# Reading a minibinder interface, one side chain at a time

A tryptophan, the largest of the amino acids, sits on a strand at one side of this target site. Nearby helices add arginine, lysine and several acidic residues. The target is an HTH arsR-type domain-containing protein from Streptomyces, and its partner here was an 86-residue helical minibinder.

Target sequence: MATPLVRIPIETVSEGLCVPASPGPLIDRDEVELLTVRLKAMADQTRLQILHLIDRSPTGELCVCDLTESLDVAQPTVSRHLKILANAGLLRREQRGTWAWFSIRRDVLQDLGQRAFPRVADSASTCS

Starting binder sequence: GEIMSLEEFKKVFKEKAQEEKETLRELYNEDPDDPEDLLYVVDYMQSVMANFLGSKEELERVERYHPEEIDLEYYKNELLKVIKEN

Backbone model:
């Protein structure tokens, strides 16, 4: 096979200048697909309000009946939105007697926030 | 008020499920890889019944009064009948 041509820019203007770090590898394909599914599940006005209402509830969880009353959703139904969020792994469903209760999977949201968004405060642009 | 009789509850539930038929069909995705799909249909219809009865507590009382007749399997079976009708 062909030998790769290696070219190193040897343009030294002053001593002590750092060479910028390389960008690093891509995110694993399965991982980026999962991140994408989760972001798409959050990308809806009603689903963002559902997450907000659950997060702000005194116990950190709500049932379908409570959500339906708060959202005034004629169509689509709150249950469809809950299914989308739960299937993306953002909500946990727990049956308690008559009612199913939904809570946020905070570990999943924390992971999504760390991996899906560009960093602003911790970017290293220096040699050390 | 008095607890709704079993016969009246079943009649009203069937009527309400028929009124919601299109919504139930849209919510129900017959996916063999998602066995919990029907649970979301049940959740929705319990919400509908609670609203009809006046509160979630009223539905809870009816279910407690008829615990062997108004249970998850009853809900699942009746809703599948409505969803799969022509």
């Amino acid at each position: 096979m062909a030998t790769p041509l290696v070219r190193i820019p040897i343009e030294t203007v002053s001593e002590g200048l750092c060479v910028p770090a390389s960008p690093g590898p891509l995110i694993d394909r399965d991982e980026v697909e999962l991140l994408t599914v989760r972001l798409k599940a959050m990308a809806d006005q009603t689903r963002l309000q559902i997450l907000h209402l659950i997060d702000r509830s005194p116990t950190g969880e709500l049932c379908v009946c409570d959500l339906t009353e708060s959202l005034d959703v004629a169509q689509p139904t709150v249950s469809r939105h809950l299914k989308i969020l739960a299937n993306a792994g953002l909500l946990r469903r727990e049956q308690r007697g008559t009612w199913a209760w939904f809570s946020i999977r905070r570990d999943v949201l924390q992971d999504l926030g760390q991996r899906a968004f560009p960093r602003v405060a911790d970017s290293a642009s220096t040699c050390s | 008020g008095e607890i709704m009789s079993l016969e009246e509850f079943k009649k009203v539930f069937k009527e309400k499920a028929q009124e919601e038929k299109e919504t139930l069909r849209e919510l129900y995705n017959e996916d063999p890889d998602d066995p919990e799909d029907l649970l979301y249909v049940v959740d929705y219809m319990q919400s509908v019944m609670a609203n009809f009865l006046g509160s979630k507590e009223e539905l809870e009382r009816v279910e407690r009064y008829h615990p062997e007749e108004i249970d998850l399997e009853y809900y699942k079976n009746e809703l599948l009948k409505v969803i799969k009708e022509n």

All structures and binding outcomes below were computed, not measured. Each design added one binder mutation to the current lead, the best sequence up to that point, and was ranked against it.

## 1. Y44N

With Y44N, the predicted association with the target deteriorated sharply. Y44, on binder helix 2, had only grazed the target's S79, and the variant could not be placed reliably. Asparagine gives up a broad aromatic surface, but that faint contact did not explain so large a loss.

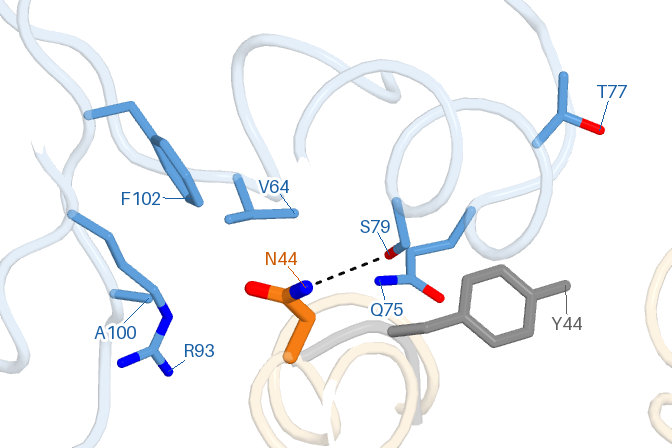
Y44N near target Q75 and S79, with the old side chain in gray, the new one in orange and target residues in blue. The close-ups each come from a single predicted structure, whose polar contacts are dashed; some don't hold up in repeat predictions, and the text doesn't count them.

## 2. K56E

For K56E, the computed binding verdict was strongly unfavorable. On binder helix 3, K56 had rested against target C65 and W99 and formed a salt bridge with D66. No dependable complex emerged with glutamate, probably because reversing the charge turned attraction to D66 into repulsion.

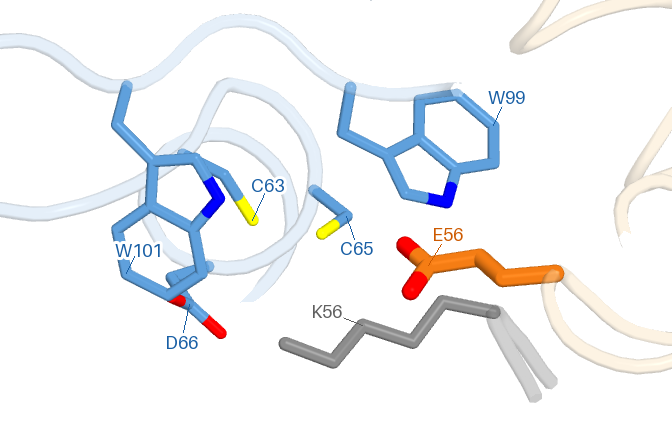
K56E beside target C65, D66 and W99.

## 3. D43L

Given D43L, the design was expected to fall far short of the current lead. D43, on binder helix 2, had touched target V64 and paired with the positive charge of R93. Leucine might suit the valine but cannot form that salt bridge, a likely reason why no clear binding mode remained.

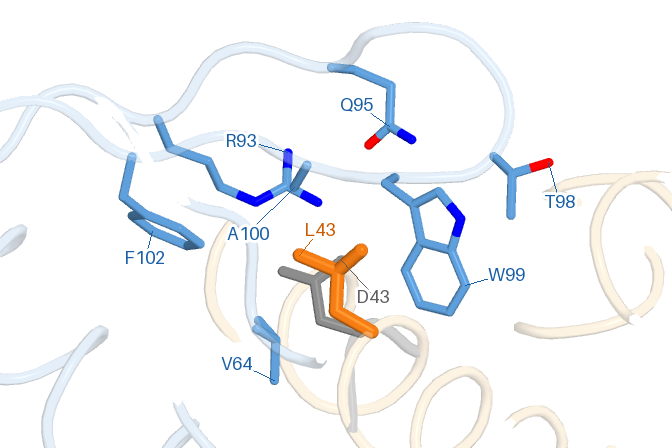
D43L overlaid on the earlier design's pose, with target V64 and R93.

## 4. Y40E

The sequence containing Y40E bound far more loosely in the prediction. From binder helix 2, the tyrosine had nestled among target L82, K83, R93 and F102. The variant's placement was uncertain. Despite the basic neighbors, this pocket presumably needed a ring to cover its hydrocarbon surfaces more than it needed a negative charge.

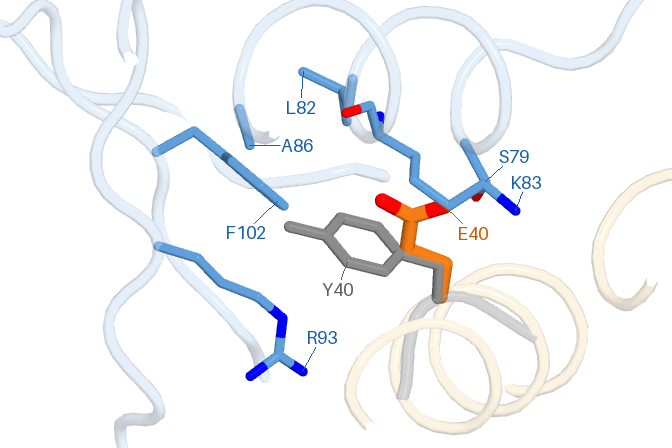
Y40E superimposed on the earlier design's pose, among target L82, K83, R93 and F102.

## 5. L27R

Compared with the current lead, the binder carrying L27R showed a large loss of predicted affinity. L27, on binder helix 1, had lain against target S79 and R80, with a backbone hydrogen bond to K83. Arginine gave no trustworthy arrangement, perhaps because it brought positive charge to an already basic helix.

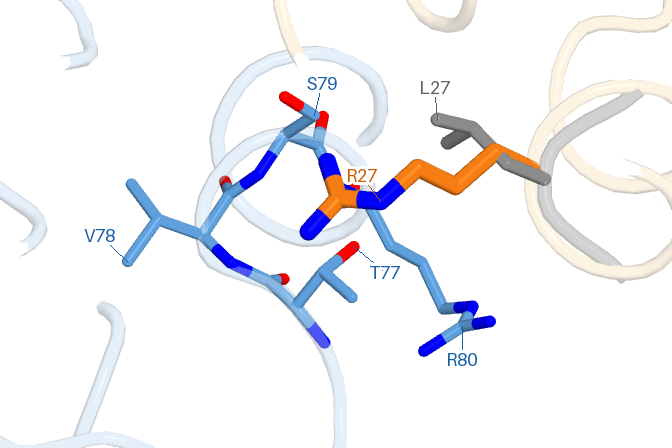
L27R laid onto the earlier design's pose, near target S79 and R80.

## 6. L39W

When L39W was introduced, modelled binding weakened greatly. The leucine on binder helix 2 had leaned on target R93, whereas the tryptophan variant found no convincing fit. An indole ring can stack on arginine, but here it may have lacked the room.

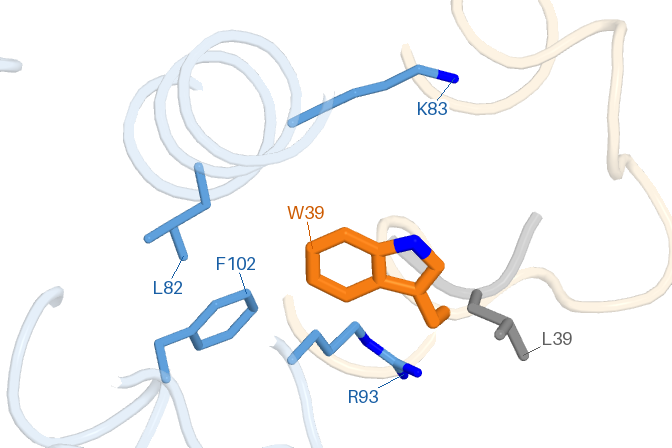
L39W with target R93 and F102.

## 7. D34T

With D34T, the modelled association seemed to deteriorate. D34 lay in a binder loop, just brushing target N87, and the variant's position was unresolved. So marginal a contact did not account for the decline, although the lost charge or an altered loop shape might have contributed.

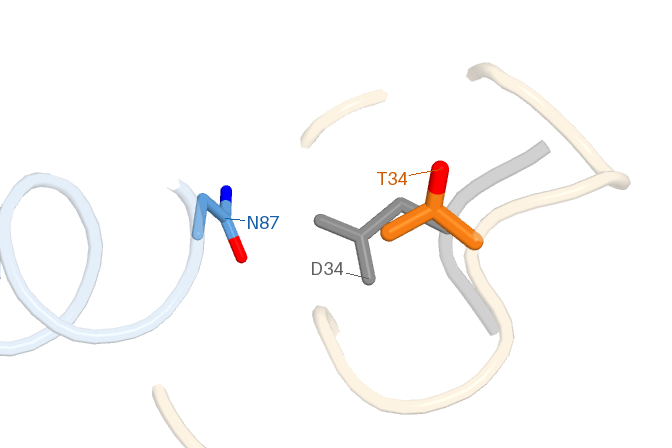
D34T next to target N87.

## 8. Q46Y

The predicted verdict on Q46Y was unfavorable. Q46, on binder helix 2, had hydrogen-bonded to the backbone of target T98 while touching W99. Tyrosine yielded no reliable complex. Its rigid ring probably could not place a hydrogen-bond donor where the flexible glutamine had.

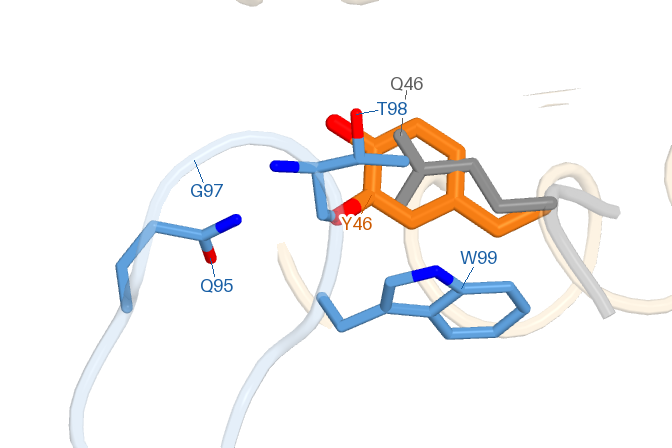
Q46Y alongside target T98 and W99.

## 9. L39I

Given L39I, the variant was expected to fall short of the current lead. The binder's leucine had contacted target R93, but the isoleucine design could not be positioned with confidence. These side chains match in size and differ in branching, which suggested that shape mattered here.

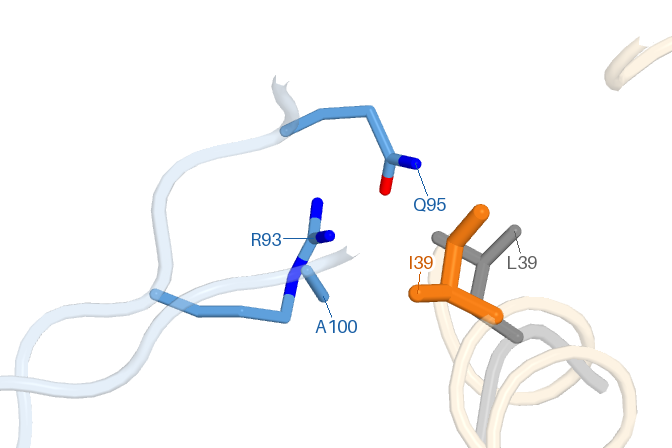
L39I near target R93, Q95 and A100.

## 10. D43E

The sequence containing D43E was predicted to bind much more loosely. Glutamate kept the charge that binder D43 had offered target R93, yet no credible pose resulted. Together with D43L, this implied that the space beside target V64 called for both a negative charge and a short reach.

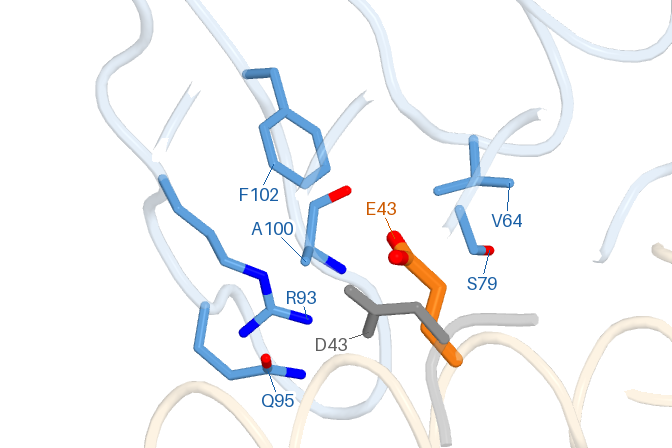
D43E with target V64, R93 and F102.

## 11. E60M

Relative to the current lead, the binder carrying E60M showed a large gain in predicted affinity. E60, on binder helix 3, had touched target T98 and W99 and hydrogen-bonded to the latter. Methionine kept only the packing against W99, where a flexible, nonpolar chain plausibly covered the ring without the cost of burying a charge.

Other binder residues adjusted. Q46 gained a hydrogen bond to T98, and E63 traded its packing against T98 for packing and a hydrogen bond with W99. A50 lost contact with W99, and L27 lost its backbone bond to target K83. This design became the current lead.

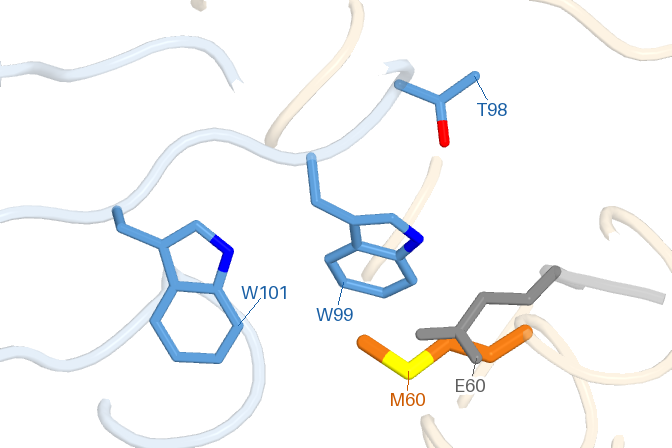
E60M beside target T98, W99 and W101.

## 12. K56Y

Once K56Y was introduced, computed binding improved. The salt bridge to target D66 disappeared, but tyrosine retained C65 and W99 and also reached T68 and E69. Broader coverage of that target helix apparently outweighed the lost ion pair. Binder S47 also met target Q75, and binder L27 regained its backbone bond to K83. K56Y was carried forward with E60M.

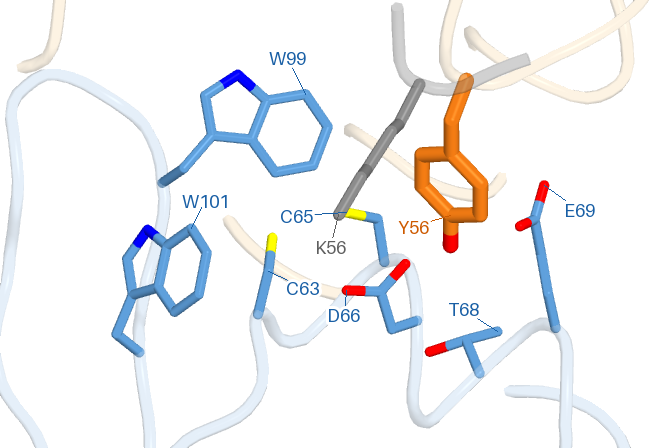
K56Y among target C65, D66, T68, E69 and W99.

## 13. D71T

With D71T, the predicted association seemed to hold. Aspartate and threonine alike only skimmed target T98 from a binder loop, so this peripheral position probably contributed little either way. The mutation was not kept.

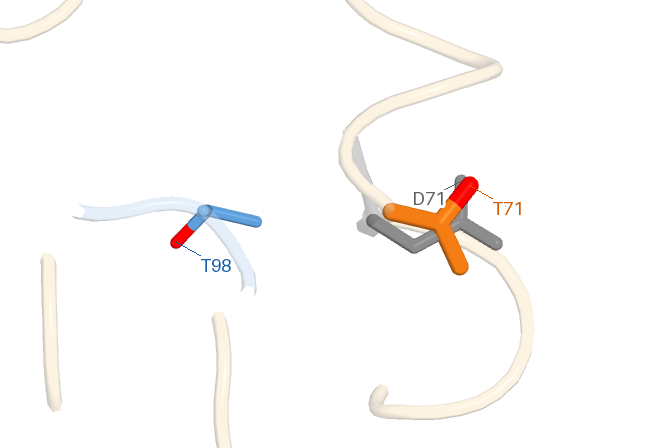
D71T near target T98.

## 14. L39H

For L39H, the modelled verdict was heavily unfavorable. In the current lead, binder L39 lay against target R93 and Q95 and made a backbone hydrogen bond to R93. Histidine preserved both R93 interactions and added another hydrogen bond to it, but lost Q95. The extra polar bond seemingly could not replace leucine's nonpolar fit.

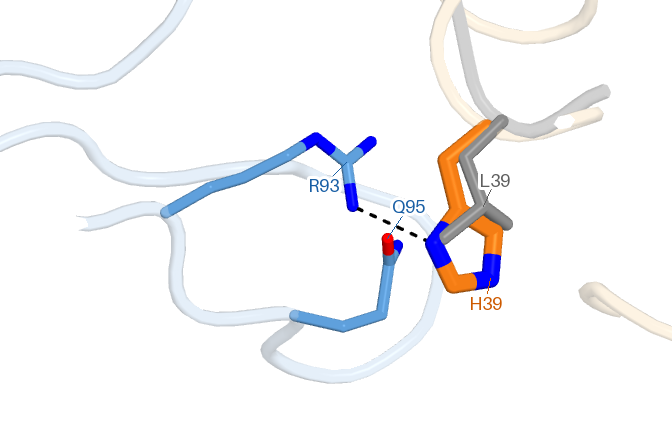
L39H with target R93 and Q95.

## 15. Y56F

Given Y56F, the design was expected to trail the current lead by a wide margin. Phenylalanine touched the same target residues as tyrosine, namely C65, T68, E69 and W99, so the contacts left the result unexplained. The hydroxyl may have suited these partly polar surroundings, though no hydrogen bond was assigned to it.

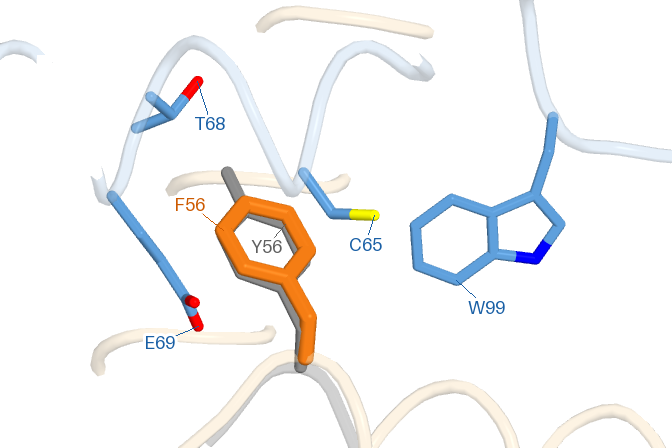
Y56F among target C65, T68, E69 and W99.

## 16. Y44A

The sequence containing Y44A was computed to bind far more loosely. In the current lead, the binder's Y44 rested on target Q75 and P76, while the alanine variant had no well-defined placement. As with Y44N, removing the ring was costly, suggesting that its bulk helped seat helix 2.

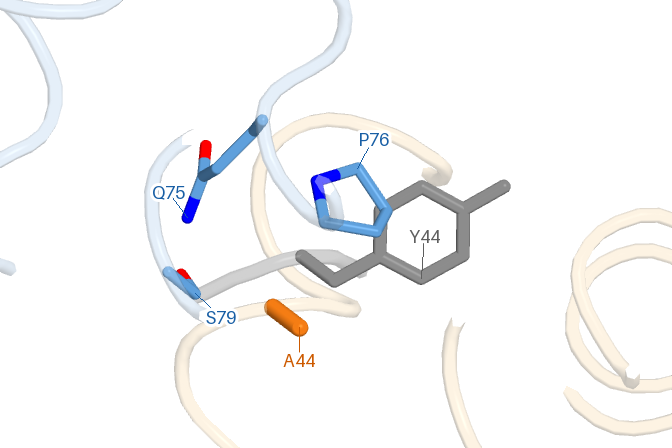
Y44A beside target Q75, P76 and S79.

## 17. D37T

Against the current lead, the binder carrying D37T showed a gain in predicted affinity. On binder helix 2, a salt bridge to target K83 gave way to packing against the same lysine. Binder E30 gained packing and a salt bridge with target R80, while binder L27 reached target P76 and lost its backbone bond to K83. The benefit may therefore have come partly from helix 1 settling differently. D37T was kept.

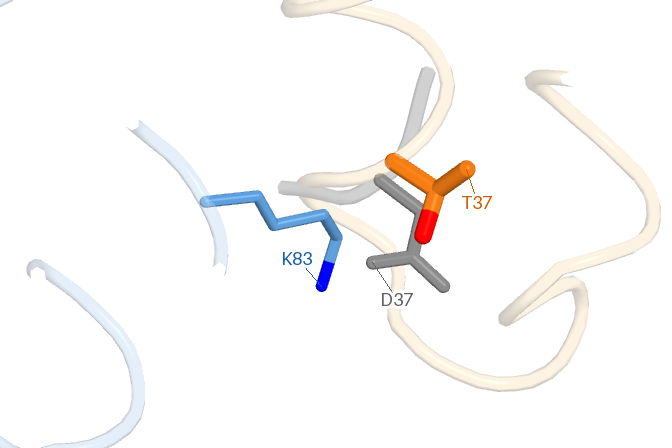
D37T next to target K83.

## What the target favors

The best design combined D37T, K56Y and E60M. It ranked far above the start in predicted binding, and its interface was modelled with confidence.

Final binder sequence: GEIMSLEEFKKVFKEKAQEEKETLRELYNEDPDDPETLLYVVDYMQSVMANFLGSYEELMRVERYHPEEIDLEYYKNELLKVIKEN

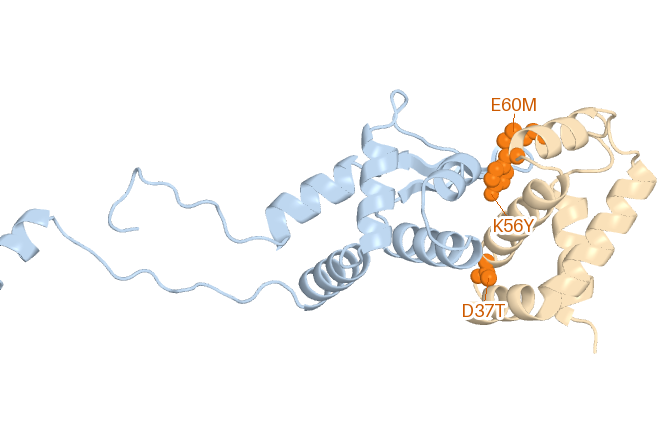
The whole final complex, with the target in pale blue, the binder in pale orange and side chains that differ from the start as orange spheres.

Around the target's W99, the predictions favored uncharged packing from binder helix 3: methionine at 60 and tyrosine at 56, both also touching target C65. Binder Q46 and E63 supplied hydrogen bonds to the neighboring target residue, T98.

On binder helix 2, they favored leucine at 39 and a short, acidic aspartate at 43 against target R93. They also favored tyrosine at 40, in the pocket lined by target L82 and F102, and at 44, over target Q75 and P76. The target's R80 was met by binder E26, L27 and E30, and its K83 by a small threonine at 37, with binder D31 and D34 providing the salt bridges.

The predictions argued against placing like charges together, removing the rings at 40 and 44, putting a ring at 46, or dropping the acid at 34. Even conservative swaps deserved caution: isoleucine at 39, glutamate at 43 and phenylalanine in place of tyrosine at 56 all weakened modelled binding.